# Fitting a helical minibinder to a DUF3421 protein

This site asks a binder to handle two kinds of chemistry at once. It is built from strands and loops in which aromatic and aliphatic side chains lie close to arginines and acids, so a helix laid across it has to cover greasy patches while accommodating the charges beside them.

The target is a DUF3421 domain-containing protein from Apolygus lucorum: MVTSPSTQIPNYPVLGGFDEQGRDLFVGRAFNNNNLLPCYVTSGSSCVFSDIGREGGNYTFEFLVGGVAFNNGPRYSWLRNHRGEIPPAAVCLGQTKDGDPLFVGRVAFENGLYIGKVIPNQGLYIGLKGTEMFFPDYELLVQ

The starting binder is a 64-residue design with two helices: QKMTYKEKAKQLKEELEKAEAAAEAAGENANPKINEDEDDLEFFKSLIEAFKKKIKQYEEKAAQ

This is the structural model for those sequences.
């Protein structure tokens, strides 16, 4: 995992999606209320997450980096997932304040492909349009 | 190293091919549990449409 300041994109970030305007969204993680939350990095240099029914964001965040020049193959892939099932290869990118793991998912919604947190045994939550949106079917980030 | 629009389009085309293969597999398993098969197919159709739209956008930017 490579940490990156909010003003720089590191080498080989994970391009996970795009918004309605076609702007790139990268996989990241950020602290919020002592939780480490998977989120999507916007062109506005913030990482957008959901927490407690609301969309939030943080200008202090980390990019998930993938791609290894020596390997030439993709380090990560996306697999169909349902209601927070956690296969062995699932990428654990975050955790709650209580130490419970959080995973990474993405879902197509209204001409965008958005990234958020997957809570085991629940599903995917994304921050979008000022709210926290829940999806029982989505793609999970695996390694 | 930053990805160019051409490279982003290529990556998304690979993801599109995977989604199309998954959609085809869901259709081949036309099983009595119609609801589950229809949910899988609809899921992949939405993903495929999003990828196609974005690929077109990357290709347009690469041509500028």
């Amino acid at each position: 995992m490579v940490t990156s300041p909010s003003t720089q994109i590191p080498n080989y970030p994970v391009l996970g999606g795009f918004d309605e305007q076609g702007r790139d969204l990268f996989v990241g993680r950020a602290f919020n209320n002592n939780n480490l939350l998977p989120c999507y990095v916007t062109s506005g240099s913030s990482c957008v997450f959901s927490d407690i029914g609301r969309e939030g964001g943080n200008y202090t965040f980390e990019f998930l980096v993938g791609g290894v020049a020596f390997n030439n193959g993709p380090r990560y892939s996306w697999l169909r997932n349902h209601r927070g099932e956690i296969p062995p290869a699932a990428v654990c990118l975050g955790q709650t304040k209580d130490g419970d793991p959080l995973f990474v998912g993405r879902v197509a919604f209204e001409n965008g492909l958005y990234i958020g947190k997957v809570i085991p045994n629940q599903g995917l939550y994304i921050g979008l349009k000022g709210t926290e949106m829940f999806f029982p079917d989505y793609e999970l980030l695996v390694q | 190293q930053k990805m160019t629009y051409k490279e982003k389009a290529k990556q998304l085309k690979e993801e599109l091919e995977k989604a199309e293969a998954a959609a085809e597999a869901a259709g081949e398993n036309a099983n009595p549990k119609i609801n589950e098969d229809e949910d899988d197919l609809e899921f992949f159709k939405s993903l495929i449409e999003a990828f196609k739209k974005k690929i077109k956008q990357y290709e347009e930017k690469a041509a500028q």

All structures and outcomes here are computational predictions, untested by experiment.

At the start, the binder's first helix offers K8 and E15 as salt-bridge partners for the target's D24 and R106. The second helix runs across the site, from D40 at the target's R80 to Y58 at its D24. Each mutant is made from the best design so far, called the working design, and compared with it.

## Q11->M + D39->Y + L47->K + A50->Y

This combination is flagged for a predicted loss of affinity. In the starting design, binder L47 and A50 rest on the target's E139 and F18, while Q11 and D39 only graze its L15 and R80. The mutant has no reliably modelled placement, so its contacts cannot be read. Crowding by tyrosine at 50 or burial of lysine at 47 could be responsible, but neither is tested alone.

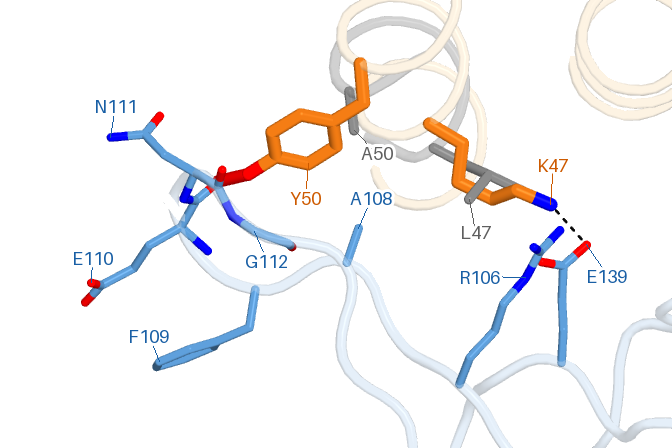
Binder substitutions A50->Y and L47->K near target R106, N111 and E139, with old side chains in gray, new ones in orange and target residues in blue. Dashes in these pictures mark polar contacts in a single prediction; the description keeps to bonds found in a majority of the models.

## F51->M

Judged against the working design, this mutant's predicted hold on the target is much firmer. In the second helix, F51 packed against the target's L113, whereas methionine only brushes its F18, R106 and E139. Elsewhere, binder Q1 gains contact with target Y12, F43 leaves target E139, and D40 comes near the similarly charged D137.

Such light contacts do not explain so large a gain. Perhaps a flexible side chain lets the helix settle better than a rigid ring does. M51 is carried forward.

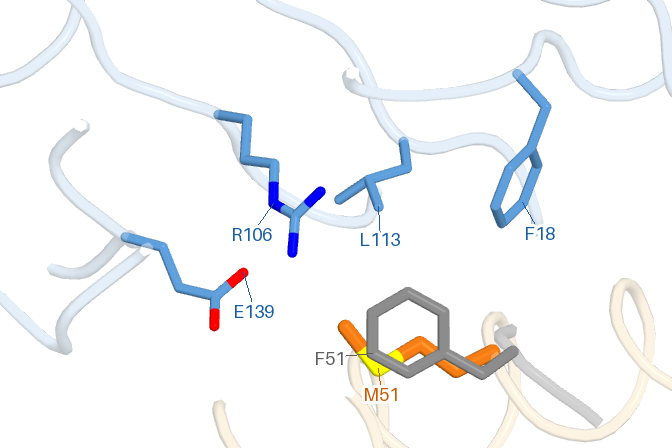
F51->M among target F18, R106, L113 and E139.

## L47->I

The L47->I substitution is predicted to compromise affinity severely. Both side chains pack on the target's E139, while binder F43 regains that residue and Q1 loses target Y12. The contacts leave the size of the loss unexplained. Isoleucine branches right beside the backbone, which may suit this stretch of helix less well.

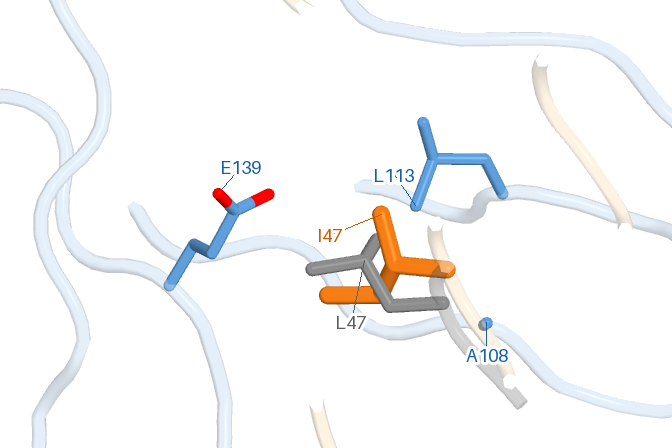
L47->I beside target A108, L113 and E139.

## F43->Q

F43->Q draws a flag for a likely drop in affinity. The phenylalanine lies against the target's R80, D137 and Y138. Glutamine gives these up to touch target V107 and hydrogen-bond to the backbone of A108. One new polar bond apparently cannot replace a broad nonpolar face.

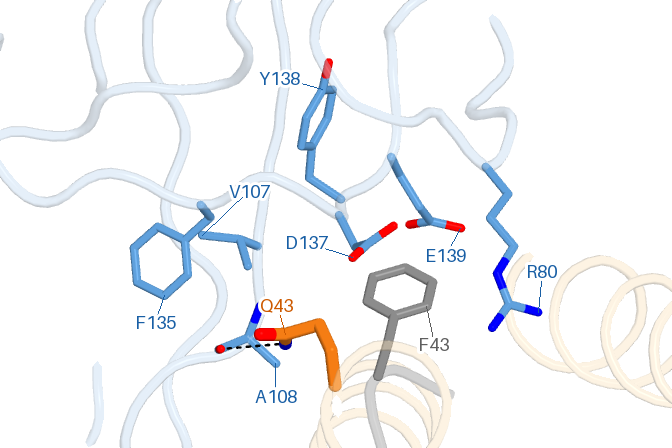
F43->Q with target R80, V107, A108, D137 and Y138.

## Y5->W + S46->T + A50->V + M51->F

Against the working design, this mutant's modelled grip is looser. Binder W5 just reaches target D24, T46 skims A108 as serine did, and V50 keeps alanine's contact with F18. The restored F51 returns to target L113, and binder K53 gains a hydrogen bond to N111, but Q1 loses Y12 and F43 trades D137 for E139. The result fits a preference for methionine at 51, though the other substitutions may contribute.

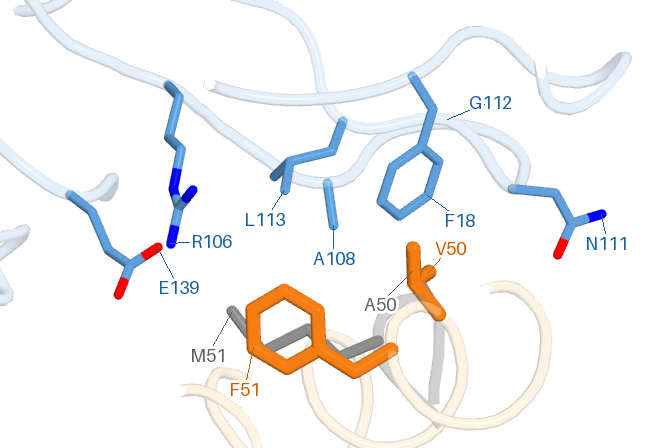
A50->V and M51->F near target F18, N111, L113 and E139.

## L47->Y

This substitution is computed to weaken binding sharply. Tyrosine keeps leucine's contact with the target's E139, adds V107, A108 and L113, and hydrogen-bonds to the backbone of R106. Touching more of the target is no guarantee of a better fit. Together with isoleucine, this suggests that position 47 is selective for leucine's shape.

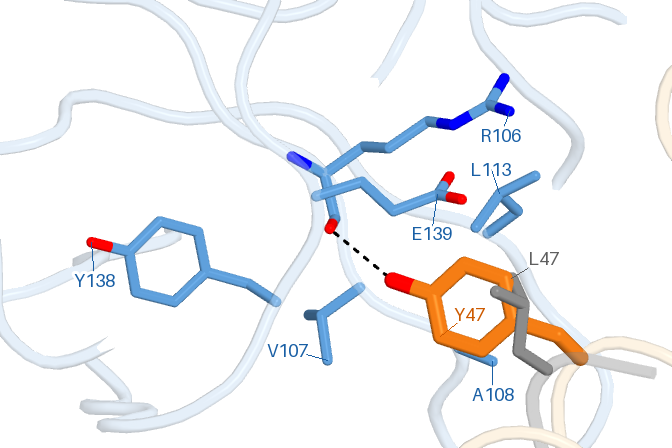
L47->Y among target R106, V107, A108, L113 and E139.

## K54->Q

The flag on K54->Q is for a predicted affinity gain. Both residues pack on the target's F18 and G22 and hydrogen-bond to the G22 backbone. Lysine's original salt bridge to target D24 is already absent in the working design, so a neutral amide may do the same job with less cost for burying charge.

Binder K8, L12 and K53 also gain packing on target D24, F18 and N111, respectively, while Q1 loses Y12. Q54 joins the working design.

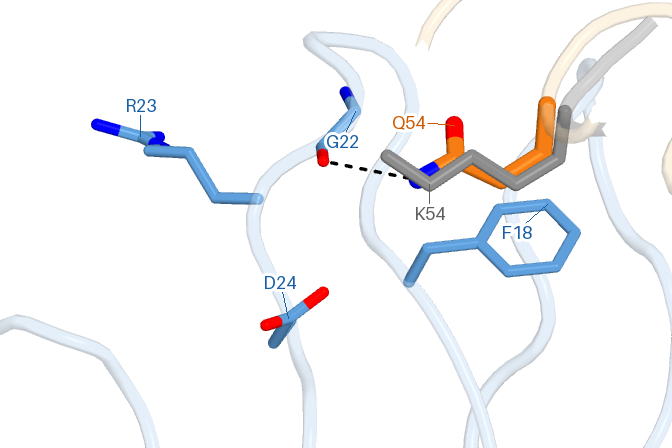
K54->Q beside target F18, G22 and D24.

## K8->N + K18->R + D37->S + F43->L

This mutant is expected to hold the target more loosely than the working design. Binder N8 still touches target L15 but lacks lysine's salt bridge to D24. L43 keeps target D137 and Y138 but loses R80. Binder R18 drops a faint contact with S77, and S37 removes an acid near D137.

Binder Q1 and Q11 also lose hydrogen bonds to the target. The missing salt bridge and ring are both plausible causes, and this mutant cannot separate them.

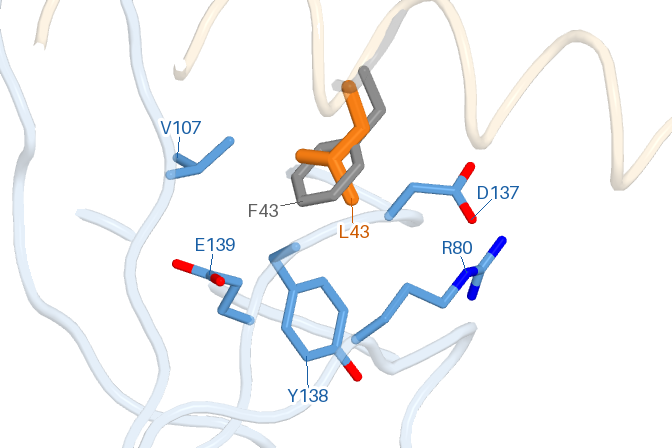
F43->L near target R80, D137 and Y138.

## Q57->D

Q57->D leaves predicted affinity essentially intact. Near the end of the second helix, glutamine only grazes the target's Q21 and G22, and aspartate grazes G22 alone. There seems little to lose here, and the working design keeps Q57.

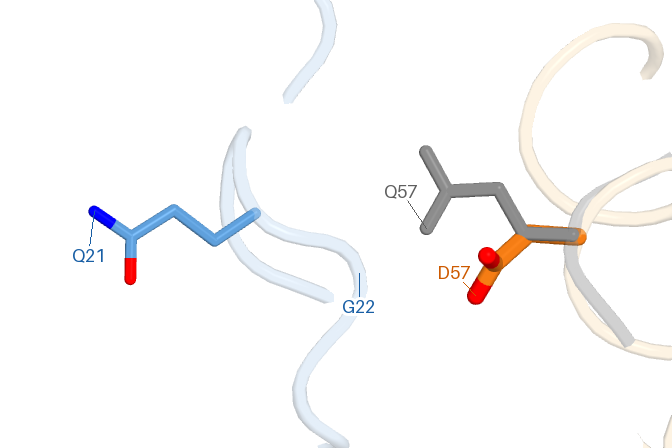
Q57->D next to target Q21 and G22.

## I34->D + D39->N + D40->E + S46->K

These substitutions are flagged for a computed gain in affinity. Binder D40 formed a salt bridge with the target's R80 but sat close to its D137. The longer E40 keeps the bridge, packs along the arginine and escapes that like-charge encounter. Binder E36 gains a hydrogen bond to target H82 and a salt bridge to R83.

Binder N39 lightly touches target D137, K46 skims A108 as serine did, and loop position 34 still makes no steady contact. Better charge pairing is a reasonable inference, but credit belongs to the group, and all four are carried forward.

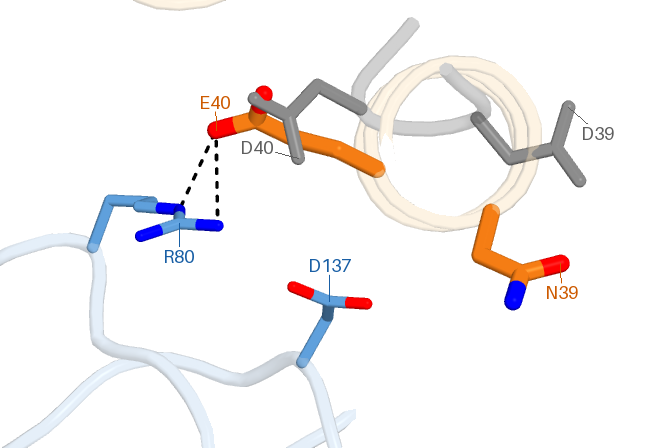
D40->E and D39->N beside target R80 and D137.

## K53->H

Compared with the working design, this mutant's predicted hold is neither firmer nor looser. Lysine packs on the target's loop residue N111, which histidine hardly reaches. That contact appears to matter little, and K53 stays.

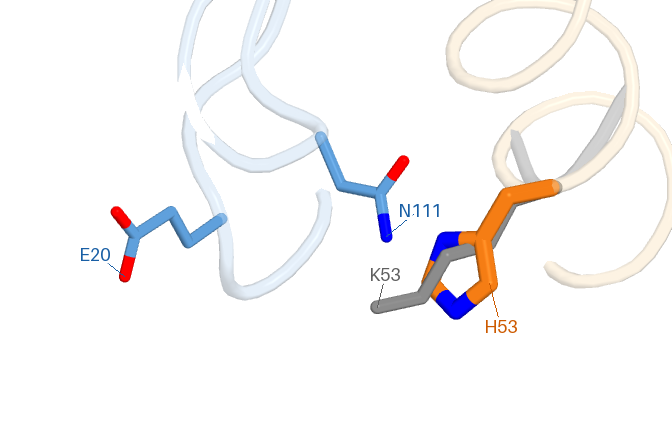
K53->H near target E20 and N111.

## E15->D + F43->Y + E49->L + Q54->R

This combination is predicted to damage affinity badly. Binder D15 retains the salt bridge to target R106. Y43 keeps target D137 and Y138, adds V107 and A108, and hydrogen-bonds to the A108 backbone. R54 still packs on target F18 and G22 but moves its backbone hydrogen bond from G22 to D19.

L49 drops a light contact with target N111, binder A50 and K53 lose that residue too, and L12 leaves F18. Returning a positive charge to 54 may hurt, as may pulling 43 toward A108, where glutamine also went. Neither is isolated here.

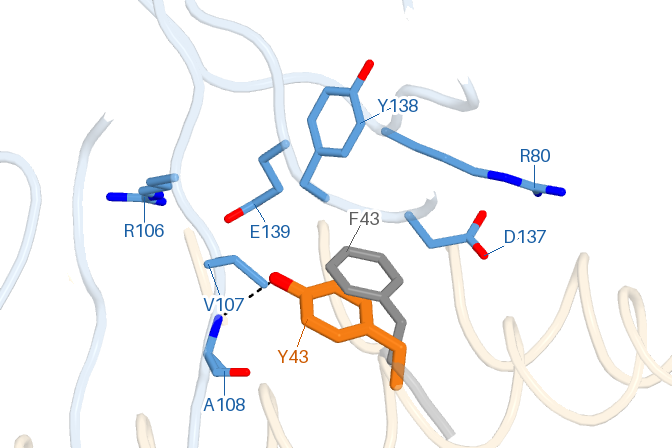
F43->Y with target V107, A108, D137 and Y138.

## Q57->E

The flag on Q57->E is for no appreciable change in predicted affinity. Glutamate brushes the target's Q21 and G22 just as glutamine does, so the added charge seems unimportant at this edge. Q57 remains.

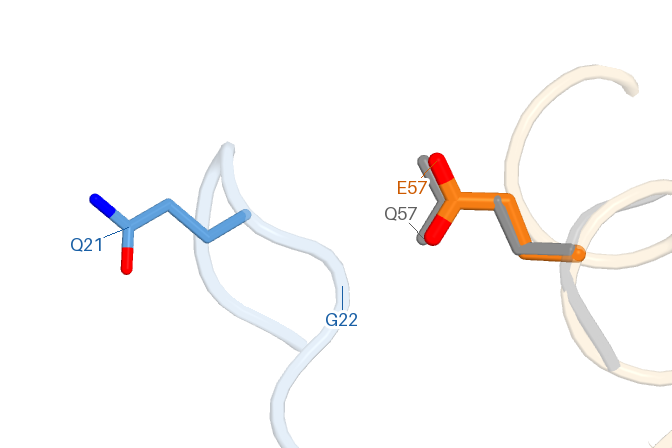
Q57->E beside target Q21 and G22.

## E40->W

Next to the working design, this mutant has a weaker modelled hold. Tryptophan spreads over the target's R80, N81, H82 and D137, but glutamate's salt bridge to R80 is gone, as is the one from binder E36 to R83. This basic patch seems to favor charge pairing over extra coverage.

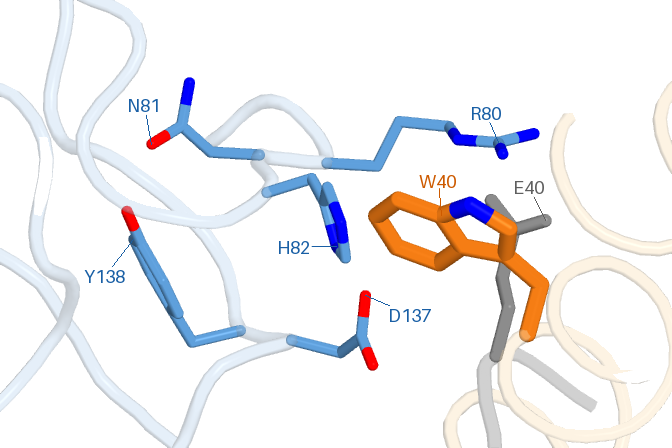
E40->W against target R80, N81, H82 and D137.

## K46->V

K46->V is predicted to spare affinity. Valine packs on the target's A108, which lysine only skimmed, and binder L47 reaches it too, while L12 loses target F18. These shifts bring no net benefit, so K46 stays.

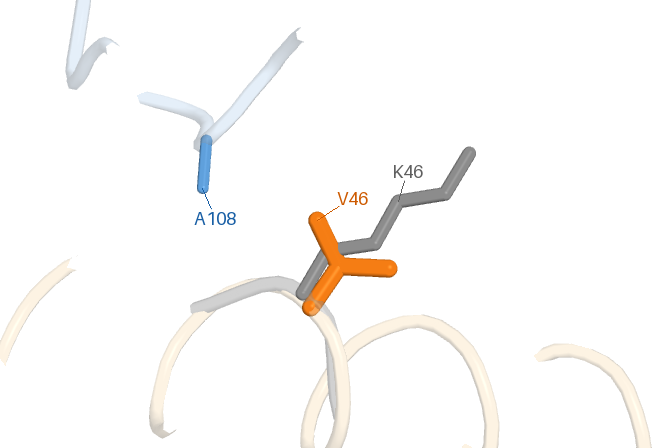
K46->V next to target A108.

## N39->H

This substitution is flagged as probably neutral for affinity. Histidine, like asparagine, makes only glancing contact with the target's D137. Binder E40 moves near that acid without an evident penalty, a reason not to overrate its earlier escape. N39 is retained.

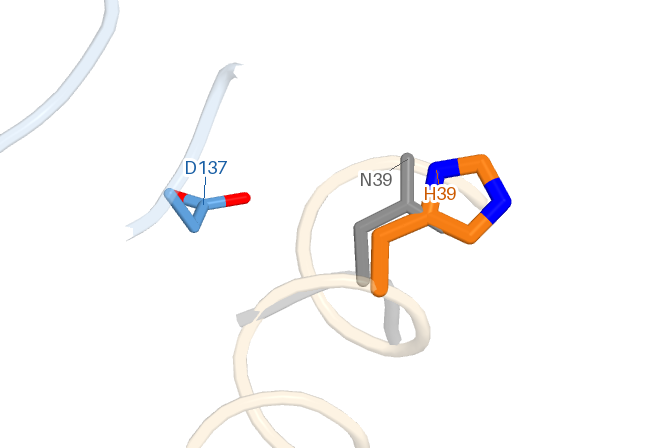
N39->H beside target D137.

## Q57->T

Measured against the working design in the predictions, this mutant holds on about equally well. Threonine loses even the faint contacts with the target's Q21 and G22, further evidence that position 57 contributes little. Q57 stays.

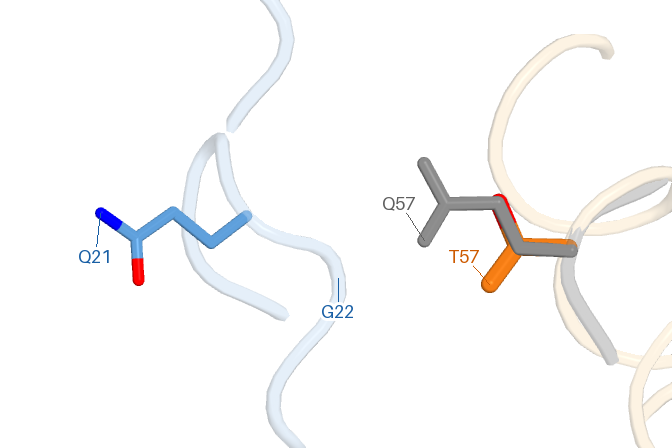
Q57->T near target Q21 and G22.

## The final design

The best design combines I34->D + D39->N + D40->E + S46->K + F51->M + K54->Q: QKMTYKEKAKQLKEELEKAEAAAEAAGENANPKDNEDENELEFFKKLIEAMKKQIKQYEEKAAQ

It is predicted to bind far better than the starting design, with a confidently modelled interface.

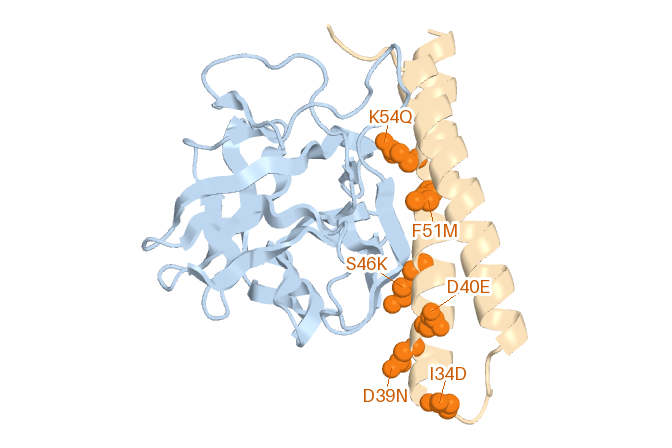
The final complex, with the target in pale blue, the binder in pale orange and side chains that differ from the start as orange spheres.

## What this target wants

The predictions favor a carefully shaped nonpolar center on the binder's second helix: phenylalanine at 43 against target D137 and Y138, leucine at 47 against L113 and E139, and flexible methionine at 51. At 54 they favor neutral glutamine, resting on target F18 and hydrogen-bonding to the G22 backbone.

Around that center, the favored design pairs charges. Binder E36 and E40 meet target R83 and R80, while K8 and E15 meet D24 and R106, although only position 40 is tested alone. Binder F44 on target R80, L12 and A50 on F18, and Y58 at D24 round out the main contacts. Positions 39, 46, 53 and 57 tolerate the alternatives tried.

The predictions argue against isoleucine or tyrosine at 47, glutamine at 43, phenylalanine at 51 and tryptophan in place of the acid at 40. Above all, they favor shape and charge that fit over side chains that simply touch more of the target.